Researcher: The target is a tail fiber protein from Drexlerviridae, possibly just one domain of it. Phages use such fibers to recognise their hosts. The site is chemically mixed: strands offer greasy side chains such as L25, W34, M63 and Y73 beside a bare glycine run, G65 to G67, while a neighbouring helix carries the acids E47 and D51. How does one binder satisfy all of that?
Target sequence: MRKLTRDEERFKSCLKKSKSKTIHLSTNGSQLFWYFKDVDQTGWHPETITDLIRDDLIQIRLMVGGGAGVAYYQGITWSK

Modeller: By matching each patch with its own chemistry, and the substitutions below test where that works. The binder is a nanobody, numbered sequentially along the chain shown. Everything here, structures and binding effects alike, is calculated; none of it comes from an experiment.
Starting nanobody: EVQLVESGGGQVETGGSLRLSCQASGSLSSYLLIAWFRQRPGKEREFVATIFIRGDSTTYGSSVKGRFTISRDNAKSTVYLQMNSLKPEDTAVYYCYALARYSYSWGQGTQVTVSS

Backbone model:
């Protein structure tokens, strides 16, 4: 099991707090980022989330693309 | 791994148009999104436009909205950026970016130069 980065540790903590277990992809005009709508925390760079998935540290039950450039991952769980 | 090849950059006069192409390895259906970013001289890389593969939705950076249009051709595994009404401020290296569930990749970049 690899050591988590600080941003990955922050994601793990926020995932525990989230009731929705859902992150949304957004932009501020300069960057793309993932964030929890139900946790008041700065979001994550897209690669951070992809790295967690690639390394089997989190699993996603559903991936959704939405109108107006909105996308989200649902059913996120942390792997043991 | 995902490979991206950009093309279509070059020099054009103010008010002109260019179309950039980004050809991705494999089918576009494997990606969440394909996007364009740019890095202007002396500035950090910034978001330009994205297209979400599982829908018809597109999103643009505020500085290019109304002038740039992102589109795709699934048969060619290619995403396009149509750039109209170009300004000197659009001079930059333009990068194609692909984001998927298990991977992400950047193209090598293509230079766009808009002369006065």
């Amino acid at each position: 099991m690899r050591k988590l980065t600080r941003d990955e540790e922050r994601f793990k903590s926020c995932l525990k707090k989230s009731k929705s277990k859902t992150i949304h992809l957004s932009t501020n005009g300069s960057q793309l980022f993932w964030y929890f709508k139900d946790v008041d925390q700065t979001g994550w760079h897209p690669e951070t989330i992809t790295d967690l998935i690639r390394d089997d540290l989190i699993q996603i039950r559903l991936m959704v693309g939405g109108g107006a450039g909105v996308a989200y991952y649902q059913g996120i769980t942390w792997s043991k | 791994e995902v490979q991206l090849v950009e093309s279509g950059g070059g020099q054009v006069e103010t008010g002109g148009s260019l179309r950039l192409s980004c050809q991705a390895s494999g089918s576009l259906s494997s990606y969440l999104l394909i996007a364009w970013f740019r890095q202007r001289p002396g500035k950090e890389r910034e978001f330009v436009a994205t297209i979400f593969i599982r829908g018809d939705s597109t999103t643009y950076g505020s500085s290019v909205k109304g002038r740039f249009t992102i589109s795709r051709d699934n048969a060619k595994s290619t995403v396009y950026l149509q750039m109209n009404s170009l300004k000197p401020e659009d001079t930059a290296v333009y990068y194609c970016y692909a984001l998927a569930r298990y991977s992400y990749s950047w193209g090598q970049g293509t230079q766009v130069t808009v002369s006065s």

Researcher: Is the D56→G/R101→L mutant worth synthesizing if the goal is tighter binding? Residue 56 is in CDR2 and 101 in CDR3.

Modeller: Yes, probably: it is predicted to bind better than the start, and it becomes the working design. Binder R101 rests only on target I53, whereas L101 reaches I53, M63 and Y73. A greasy side chain plausibly suits that surface better than a charged one. Residue 56 has no steady target contact before or after, and since the two changes come together, their shares can't be separated.

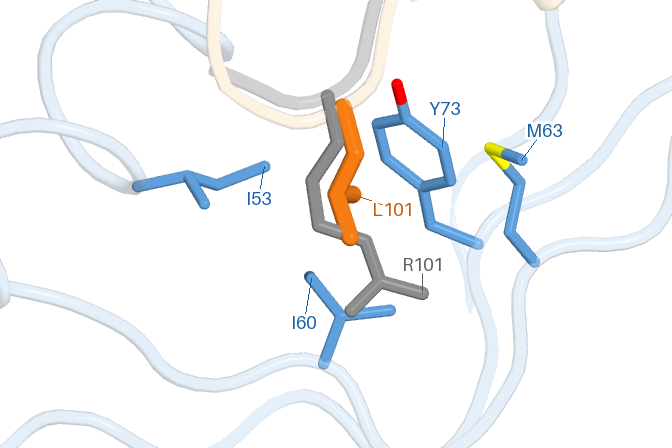
Close-up of R101→L, with the old side chain in gray, the new one in orange and target residues I53, I60, M63 and Y73 in blue. These views use one predicted model apiece and draw its polar contacts as dashes; the text follows the consensus of the predictions, so the two can differ.

Researcher: Would you expect F52→Y/Y104→R to help the binder engage the target? That pairs a CDR2 position with a CDR3 one.

Modeller: No, it should hinder engagement severely. Y104 lies against target E47, T50 and D51 and hydrogen-bonds to D51; R104 keeps only E47. Y52 holds the same neighbours as F52: L25, G66, G69 and A71. The lost tyrosine contacts are the likelier cause, though the pair doesn't prove it. The working design stays as it was.

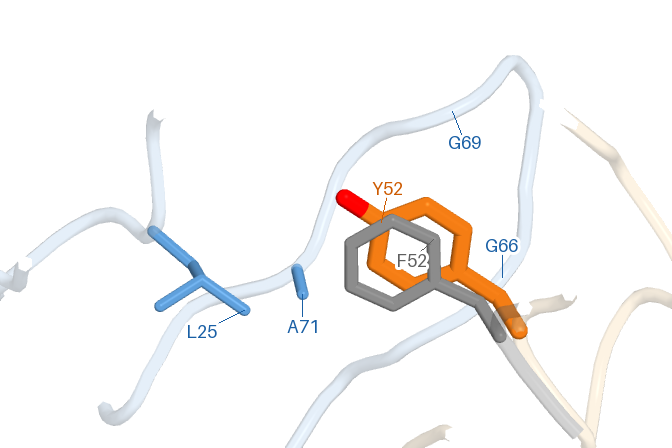
Close-up of F52→Y beside target residues L25, G66, G69 and A71.

Researcher: Is S57→T, in CDR2, a neutral change as far as binding goes?

Modeller: Yes, neutral by prediction, so the working design stands. That is surprising, because the S57 side chain hydrogen-bonds to the backbone of target G66 and G69 and lies against A68, while T57 shows no steady contact. The binder's own L32 picks up target A71, but the contacts don't really explain why nothing changes overall.

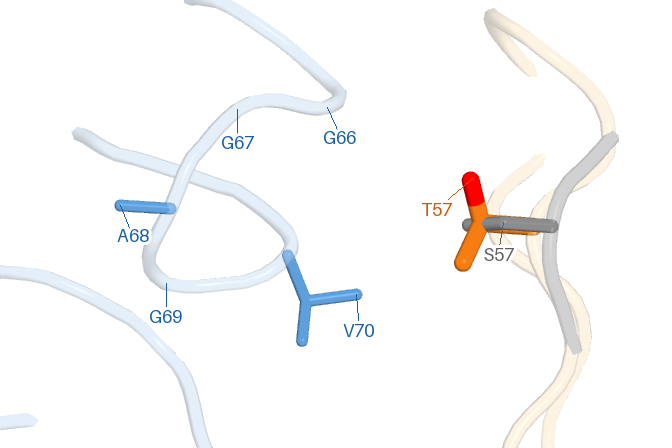
Close-up of S57→T near target residues G66, G67, A68, G69 and V70.

Researcher: What does L99→K, in CDR3, do to binding?

Modeller: It impairs it badly, according to the predictions, and is not kept. L99 sits against target P46. K99 can't be placed with any confidence, so its new contacts are unknown. A likely reason is that lysine brings a charge to a spot where leucine makes a greasy contact.

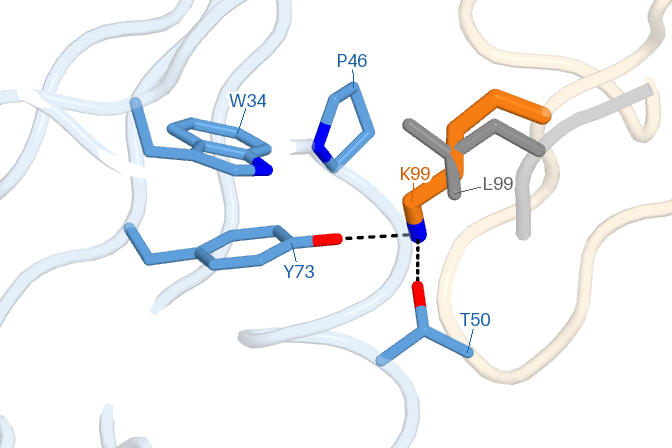
Close-up of L99→K with target residues W34, P46, T50 and Y73.

Researcher: Is F52→Y/A100→Y worth making for tighter binding? Here Y52 returns, this time with a bulkier residue in CDR3.

Modeller: No, it is predicted to bind worse, and the working design is unchanged. Y52 keeps target L25 and A71 but loses G66 and G69. A100 makes only slight contact with T50 and Y73, and Y100, for all its size, grazes T50 alone. The added bulk seems to buy nothing, but which substitution does the harm stays open.

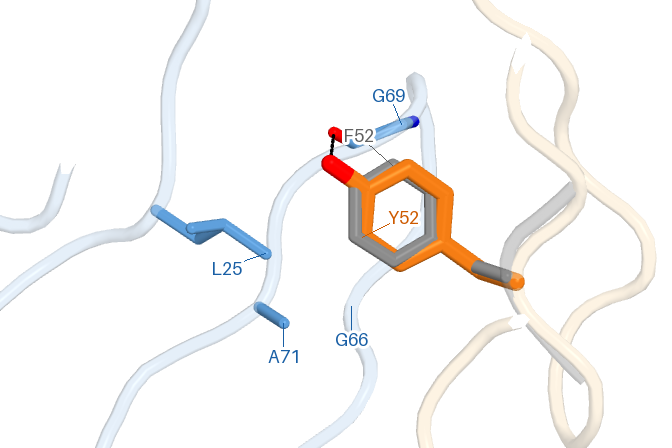
Close-up of F52→Y with target residues L25, G66, G69 and A71.

Researcher: Should L32→K/G55→E help the binder engage? Those sit in CDR1 and CDR2.

Modeller: No, the expected effect is weaker engagement, so neither is carried forward. Binder L32 nestles against target W34, M63 and Y73; K32 keeps only M63. E55 does gain something, a side-chain hydrogen bond to the backbone of G65, where G55 had only light glycine contacts. The likely problem is a charged lysine in a greasy pocket, though the pair leaves that unproven.

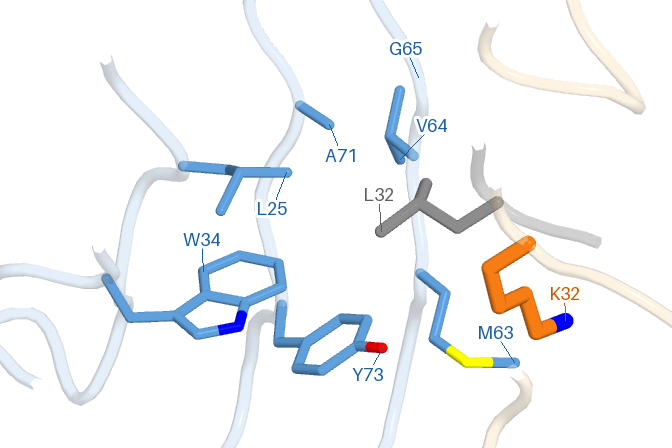
Close-up of L32→K among target residues L25, W34, M63, V64, G65, A71 and Y73.

Researcher: Is S57→F/L101→E neutral for binding?

Modeller: No, it's detrimental in the predictions, and the working design remains. F57 leans on target G69 but gives up serine's hydrogen bonds to the backbone of G66 and G69. E101 keeps I53 and loses M63 and Y73. Elsewhere, binder W106 loses its hydrogen bond to E47. An acid probably suits the greasy surface around 101 poorly, but the two effects can't be divided.

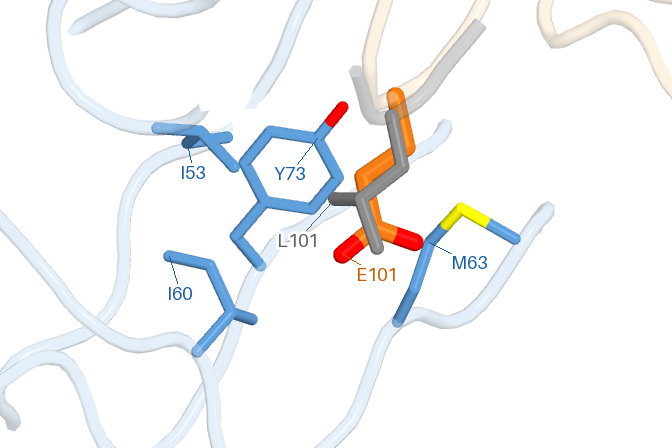
Close-up of L101→E with target residues I53, I60, M63 and Y73.

Researcher: Explain what F52→L does to binding, now with nothing else altered.

Modeller: It leaves predicted binding about unchanged, so F52 stays in the working design. L52 still rests on target G66 and A71, while L25 and G69 drop away. Leucine is smaller than phenylalanine but just as greasy, which may be enough here.

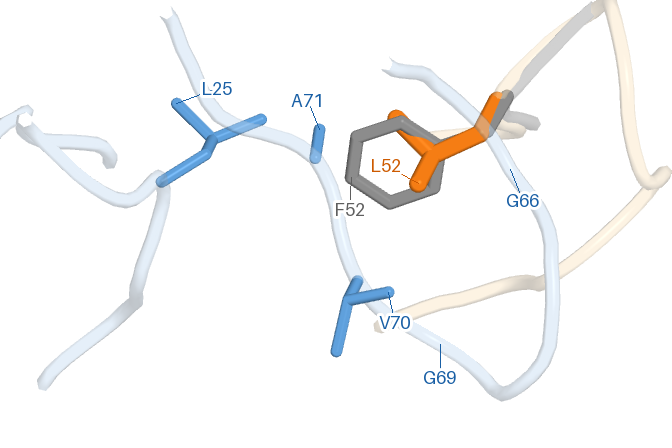
Close-up of F52→L with target residues L25, G66, G69, V70 and A71.

Researcher: Is L33→I, in CDR1, worth synthesizing for a tighter binder?

Modeller: Probably not; binding is predicted to look the same, and the working design is kept. L33 touches the target's L32, while I33 shifts to the target's L25. One greasy contact replaces another, between side chains of equal size, so a flat result is reasonable.

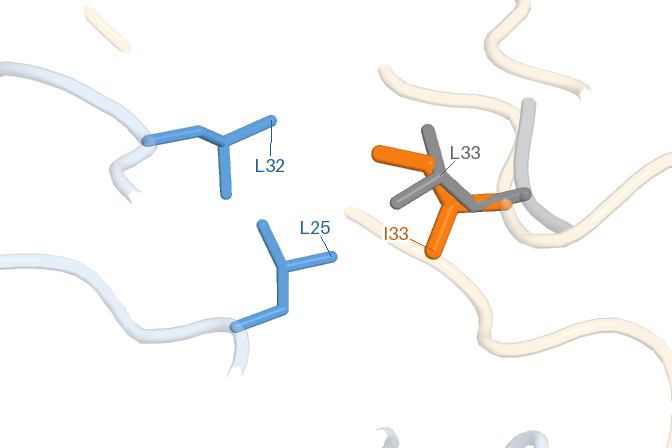
Close-up of L33→I with target residues L25 and L32.

Researcher: Would R54→T, in CDR2, help engagement?

Modeller: No, engagement seems unaffected in the predictions, and R54 stays. The binder's R54 only grazes target M63, V64 and G65, and T54 only grazes G65. With so little contact to begin with, there is little to lose by shortening the side chain and removing its charge.

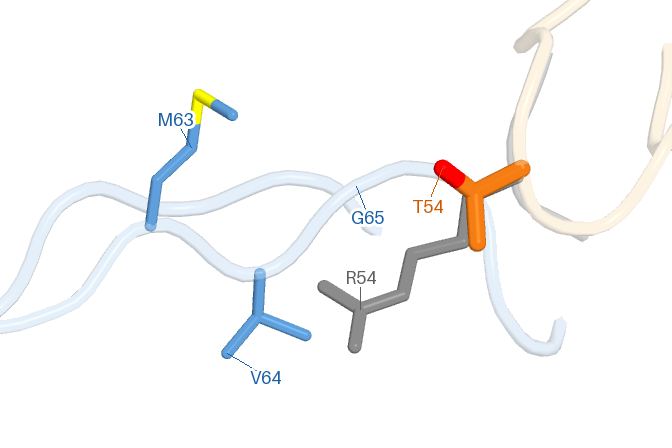
Close-up of R54→T with target residues M63, V64 and G65.

Researcher: Next door, is G55→F neutral?

Modeller: Yes, neutral as predicted, and the working design holds. G55 has light contact with target G65, G66 and G67; F55 covers all three more firmly. The contacts alone don't say why that extra cover earns nothing.

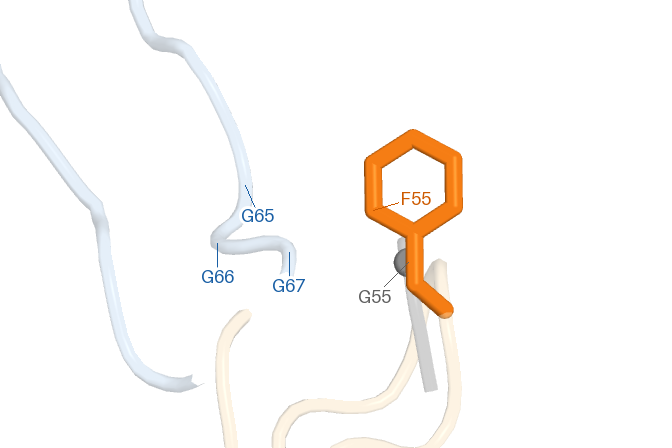
Close-up of G55→F over target residues G65, G66 and G67.

Researcher: Back in CDR3, what does L99→M do? Methionine is at least uncharged.

Modeller: It impairs predicted binding, and L99 is retained. Leucine's firm contact with target P46 gives way to slight ones with W34, P46 and T50. Methionine is greasy too, but its longer, more flexible chain may fit this spot less snugly.

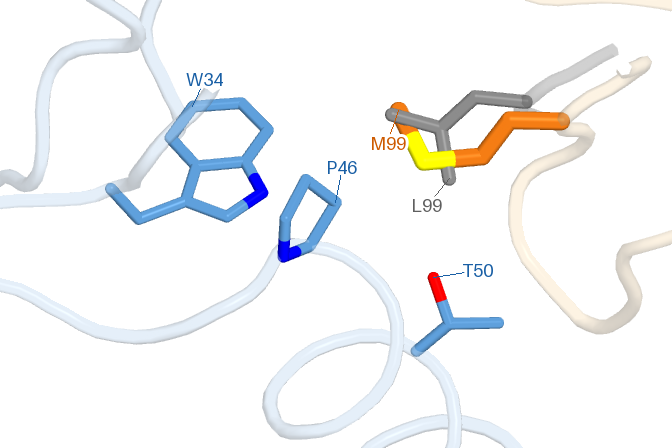
Close-up of L99→M with target residues W34, P46 and T50.

Researcher: Is S103→L, also in CDR3, worth making for tighter binding?

Modeller: Probably not; predicted binding looks unchanged, and so is the working design. S103 and L103 both make only passing contact with target T50. The larger, greasier side chain finds no new partner, which fits the flat result.

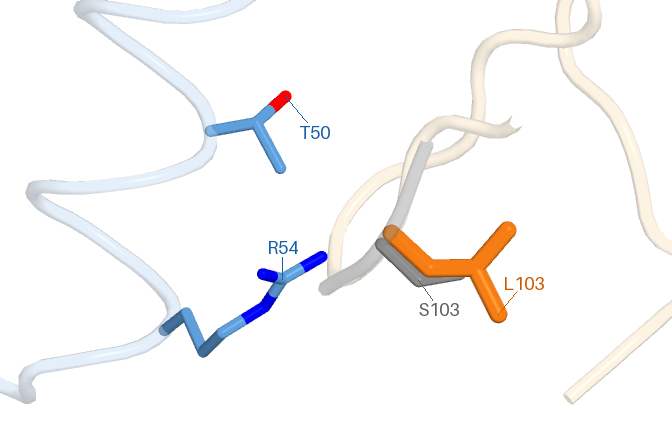
Close-up of S103→L with target residues T50 and R54.

Researcher: Would you expect A100→S to help the binder engage?

Modeller: No, the predictions show engagement about the same, and A100 stays. Alanine and serine make the same faint contacts with target T50 and Y73. The small added hydroxyl gains no hydrogen bond to the target, so there is little reason for a shift.

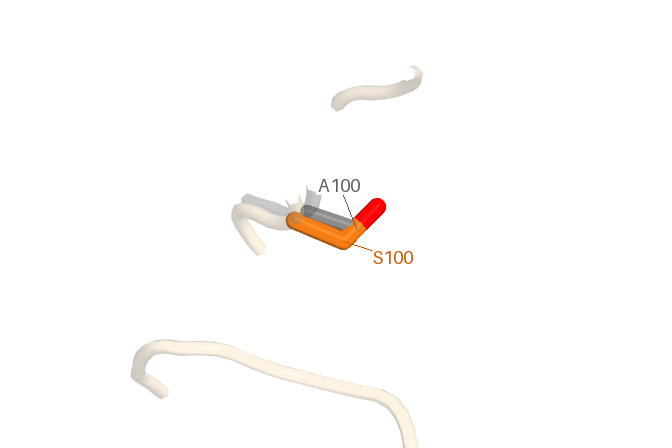
Close-up of A100→S, where no target residue is close enough to be drawn.

Researcher: Is L33→I/Y102→P neutral? The first half has already been tried alone.

Modeller: No, it's strongly detrimental by prediction, and the working design stands. I33 alone is neutral, so the damage most likely traces to P102. Y102 rests on target I53, while P102 moves to the target's R54. Binder S57 also loses its hydrogen bond to the backbone of G66, and L99 loses P46. Proline is smaller and has no aromatic ring to offer I53.

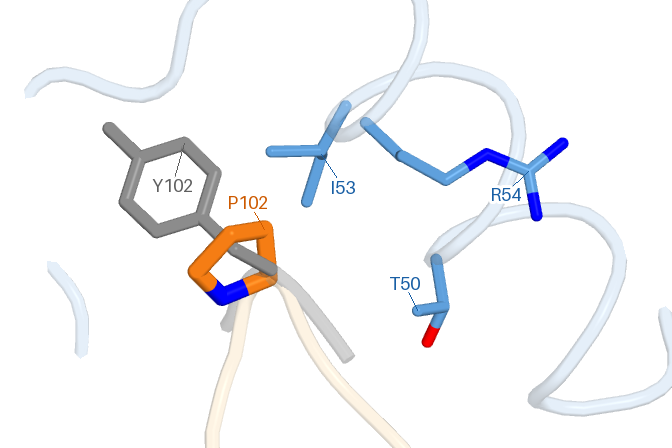
Close-up of Y102→P with target residues T50, I53 and R54.

Researcher: Explain what L32→G does to binding, with the CDR1 side chain removed altogether.

Modeller: It impairs predicted binding, so L32 is kept. The leucine's contacts with target W34, M63 and Y73 all vanish, and G32 has no steady ones. Around it, binder F52 loses G66 and L101 loses M63. The simplest inference is that the greasy side chain itself matters here.

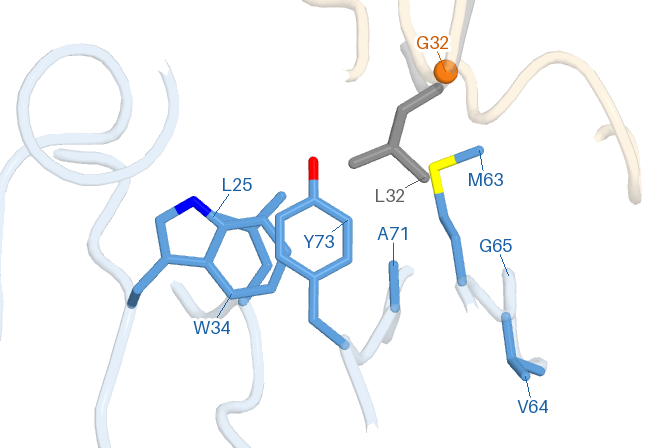
Close-up of L32→G with target residues L25, W34, M63, V64, G65, A71 and Y73.

Researcher: Is A100→G worth synthesizing if tighter binding is the goal?

Modeller: Yes, likely: predicted binding improves, and G100 joins the working design. Alanine's faint contacts with T50 and Y73 are replaced by a hydrogen bond from the binder's backbone at G100 to T50. Having no side chain may let the loop approach more easily.

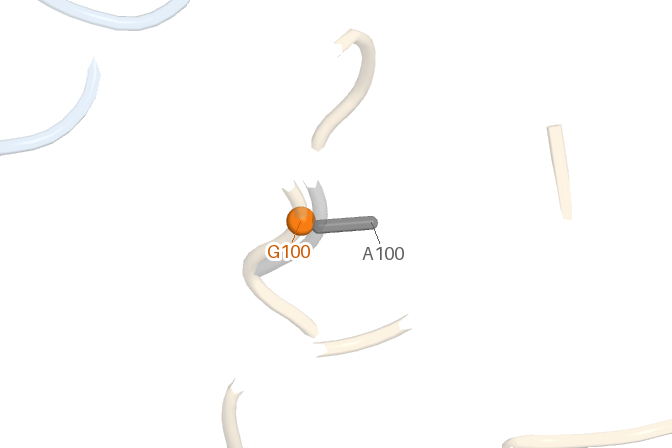
Close-up of A100→G, where no target residue is close enough to be drawn.

Researcher: Should T59→L, at the CDR2 end, help engagement?

Modeller: Yes, it is predicted to help, and it too enters the working design. The reason is less clear. T59 lightly touches target T27, and L59 has no steady target contact of its own. Instead, binder F47 now rests on T27 and S57 on G66, so any benefit may be indirect.

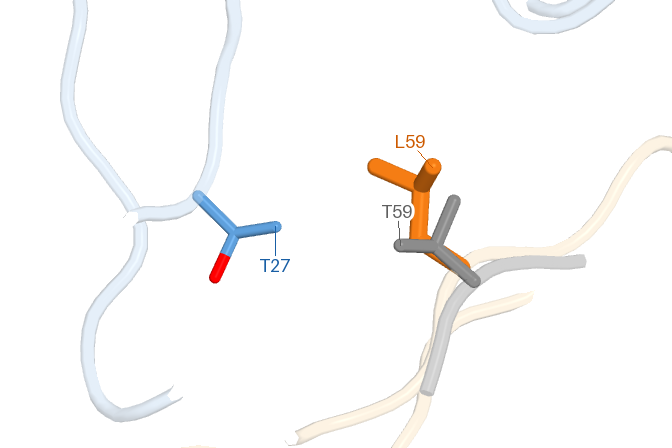
Close-up of T59→L with target residue T27.

Researcher: Is L99→E neutral, given that glutamate could hydrogen-bond here?

Modeller: No, it's detrimental in the predictions, and L99 stays. E99 keeps target P46 and does gain a hydrogen bond to T50. Yet Y97 loses its hydrogen bond to E47, F47 loses S30 and S57 loses G66. As with lysine, a charge seems a poor replacement for leucine at this spot.

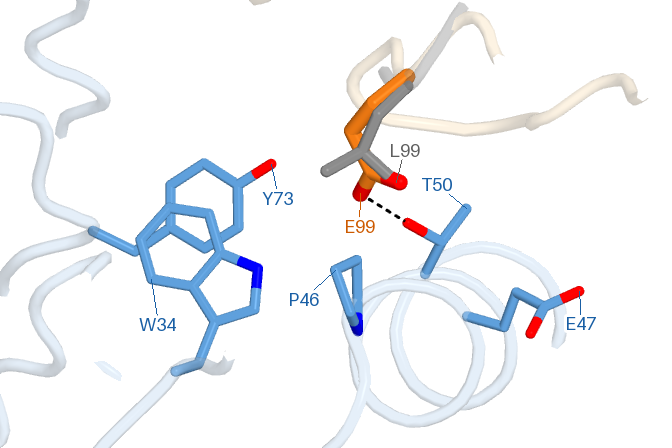
Close-up of L99→E with target residues W34, P46, E47, T50 and Y73.

Researcher: So which design comes out best overall?

Modeller: The one carrying D56→G, R101→L, A100→G and T59→L, which is predicted to bind far better than the start.
Best design: EVQLVESGGGQVETGGSLRLSCQASGSLSSYLLIAWFRQRPGKEREFVATIFIRGGSTLYGSSVKGRFTISRDNAKSTVYLQMNSLKPEDTAVYYCYALGLYSYSWGQGTQVTVSS

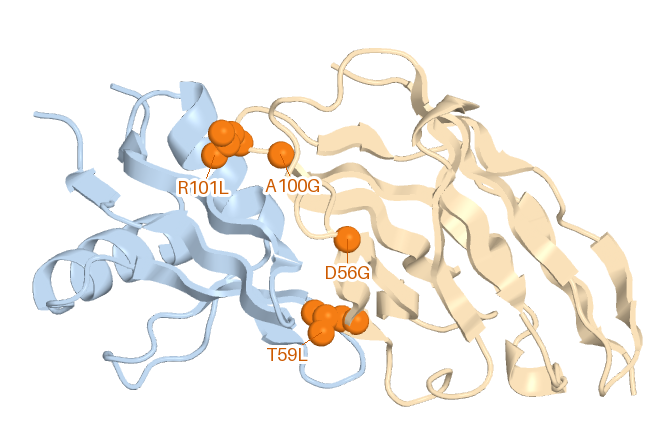
The whole final complex, target in pale blue and binder in pale orange, with the side chains that differ from the start as orange spheres.

Researcher: What, then, does this target want from a binder?

Modeller: The predictions favor greasy side chains over the strands. Leucine at 32 meets W34 and M63, and both lysine (in a pair) and glycine fare worse there. Leucine at 101 reaches M63 and Y73; arginine and glutamate look poorer, though each was judged only alongside another change. Position 52 accepts phenylalanine or leucine, while tyrosine appears only in losing pairs, so its own effect is uncertain.

Along the helix, keep leucine at 99 against P46, since lysine, glutamate and methionine are all predicted to weaken binding. Keep aromatic Y102 by I53, and Y104, which contacts E47 and T50 and hydrogen-bonds to D51; the case for Y104 rests on one paired mutant. At 100, glycine is favored: serine only matches alanine, and tyrosine offers no sign of benefit.

Positions 33, 54, 55 and 103 tolerate the single changes tried, so they are weak places to look for gains. S57 makes a hydrogen bond, yet threonine does as well. Leucine at 59 is favored without a clear contact to explain it. Above all, avoid putting charge where leucine meets the greasy surface, and don't assume that an added contact means tighter binding: E99 and F55 both gain contacts without any predicted benefit.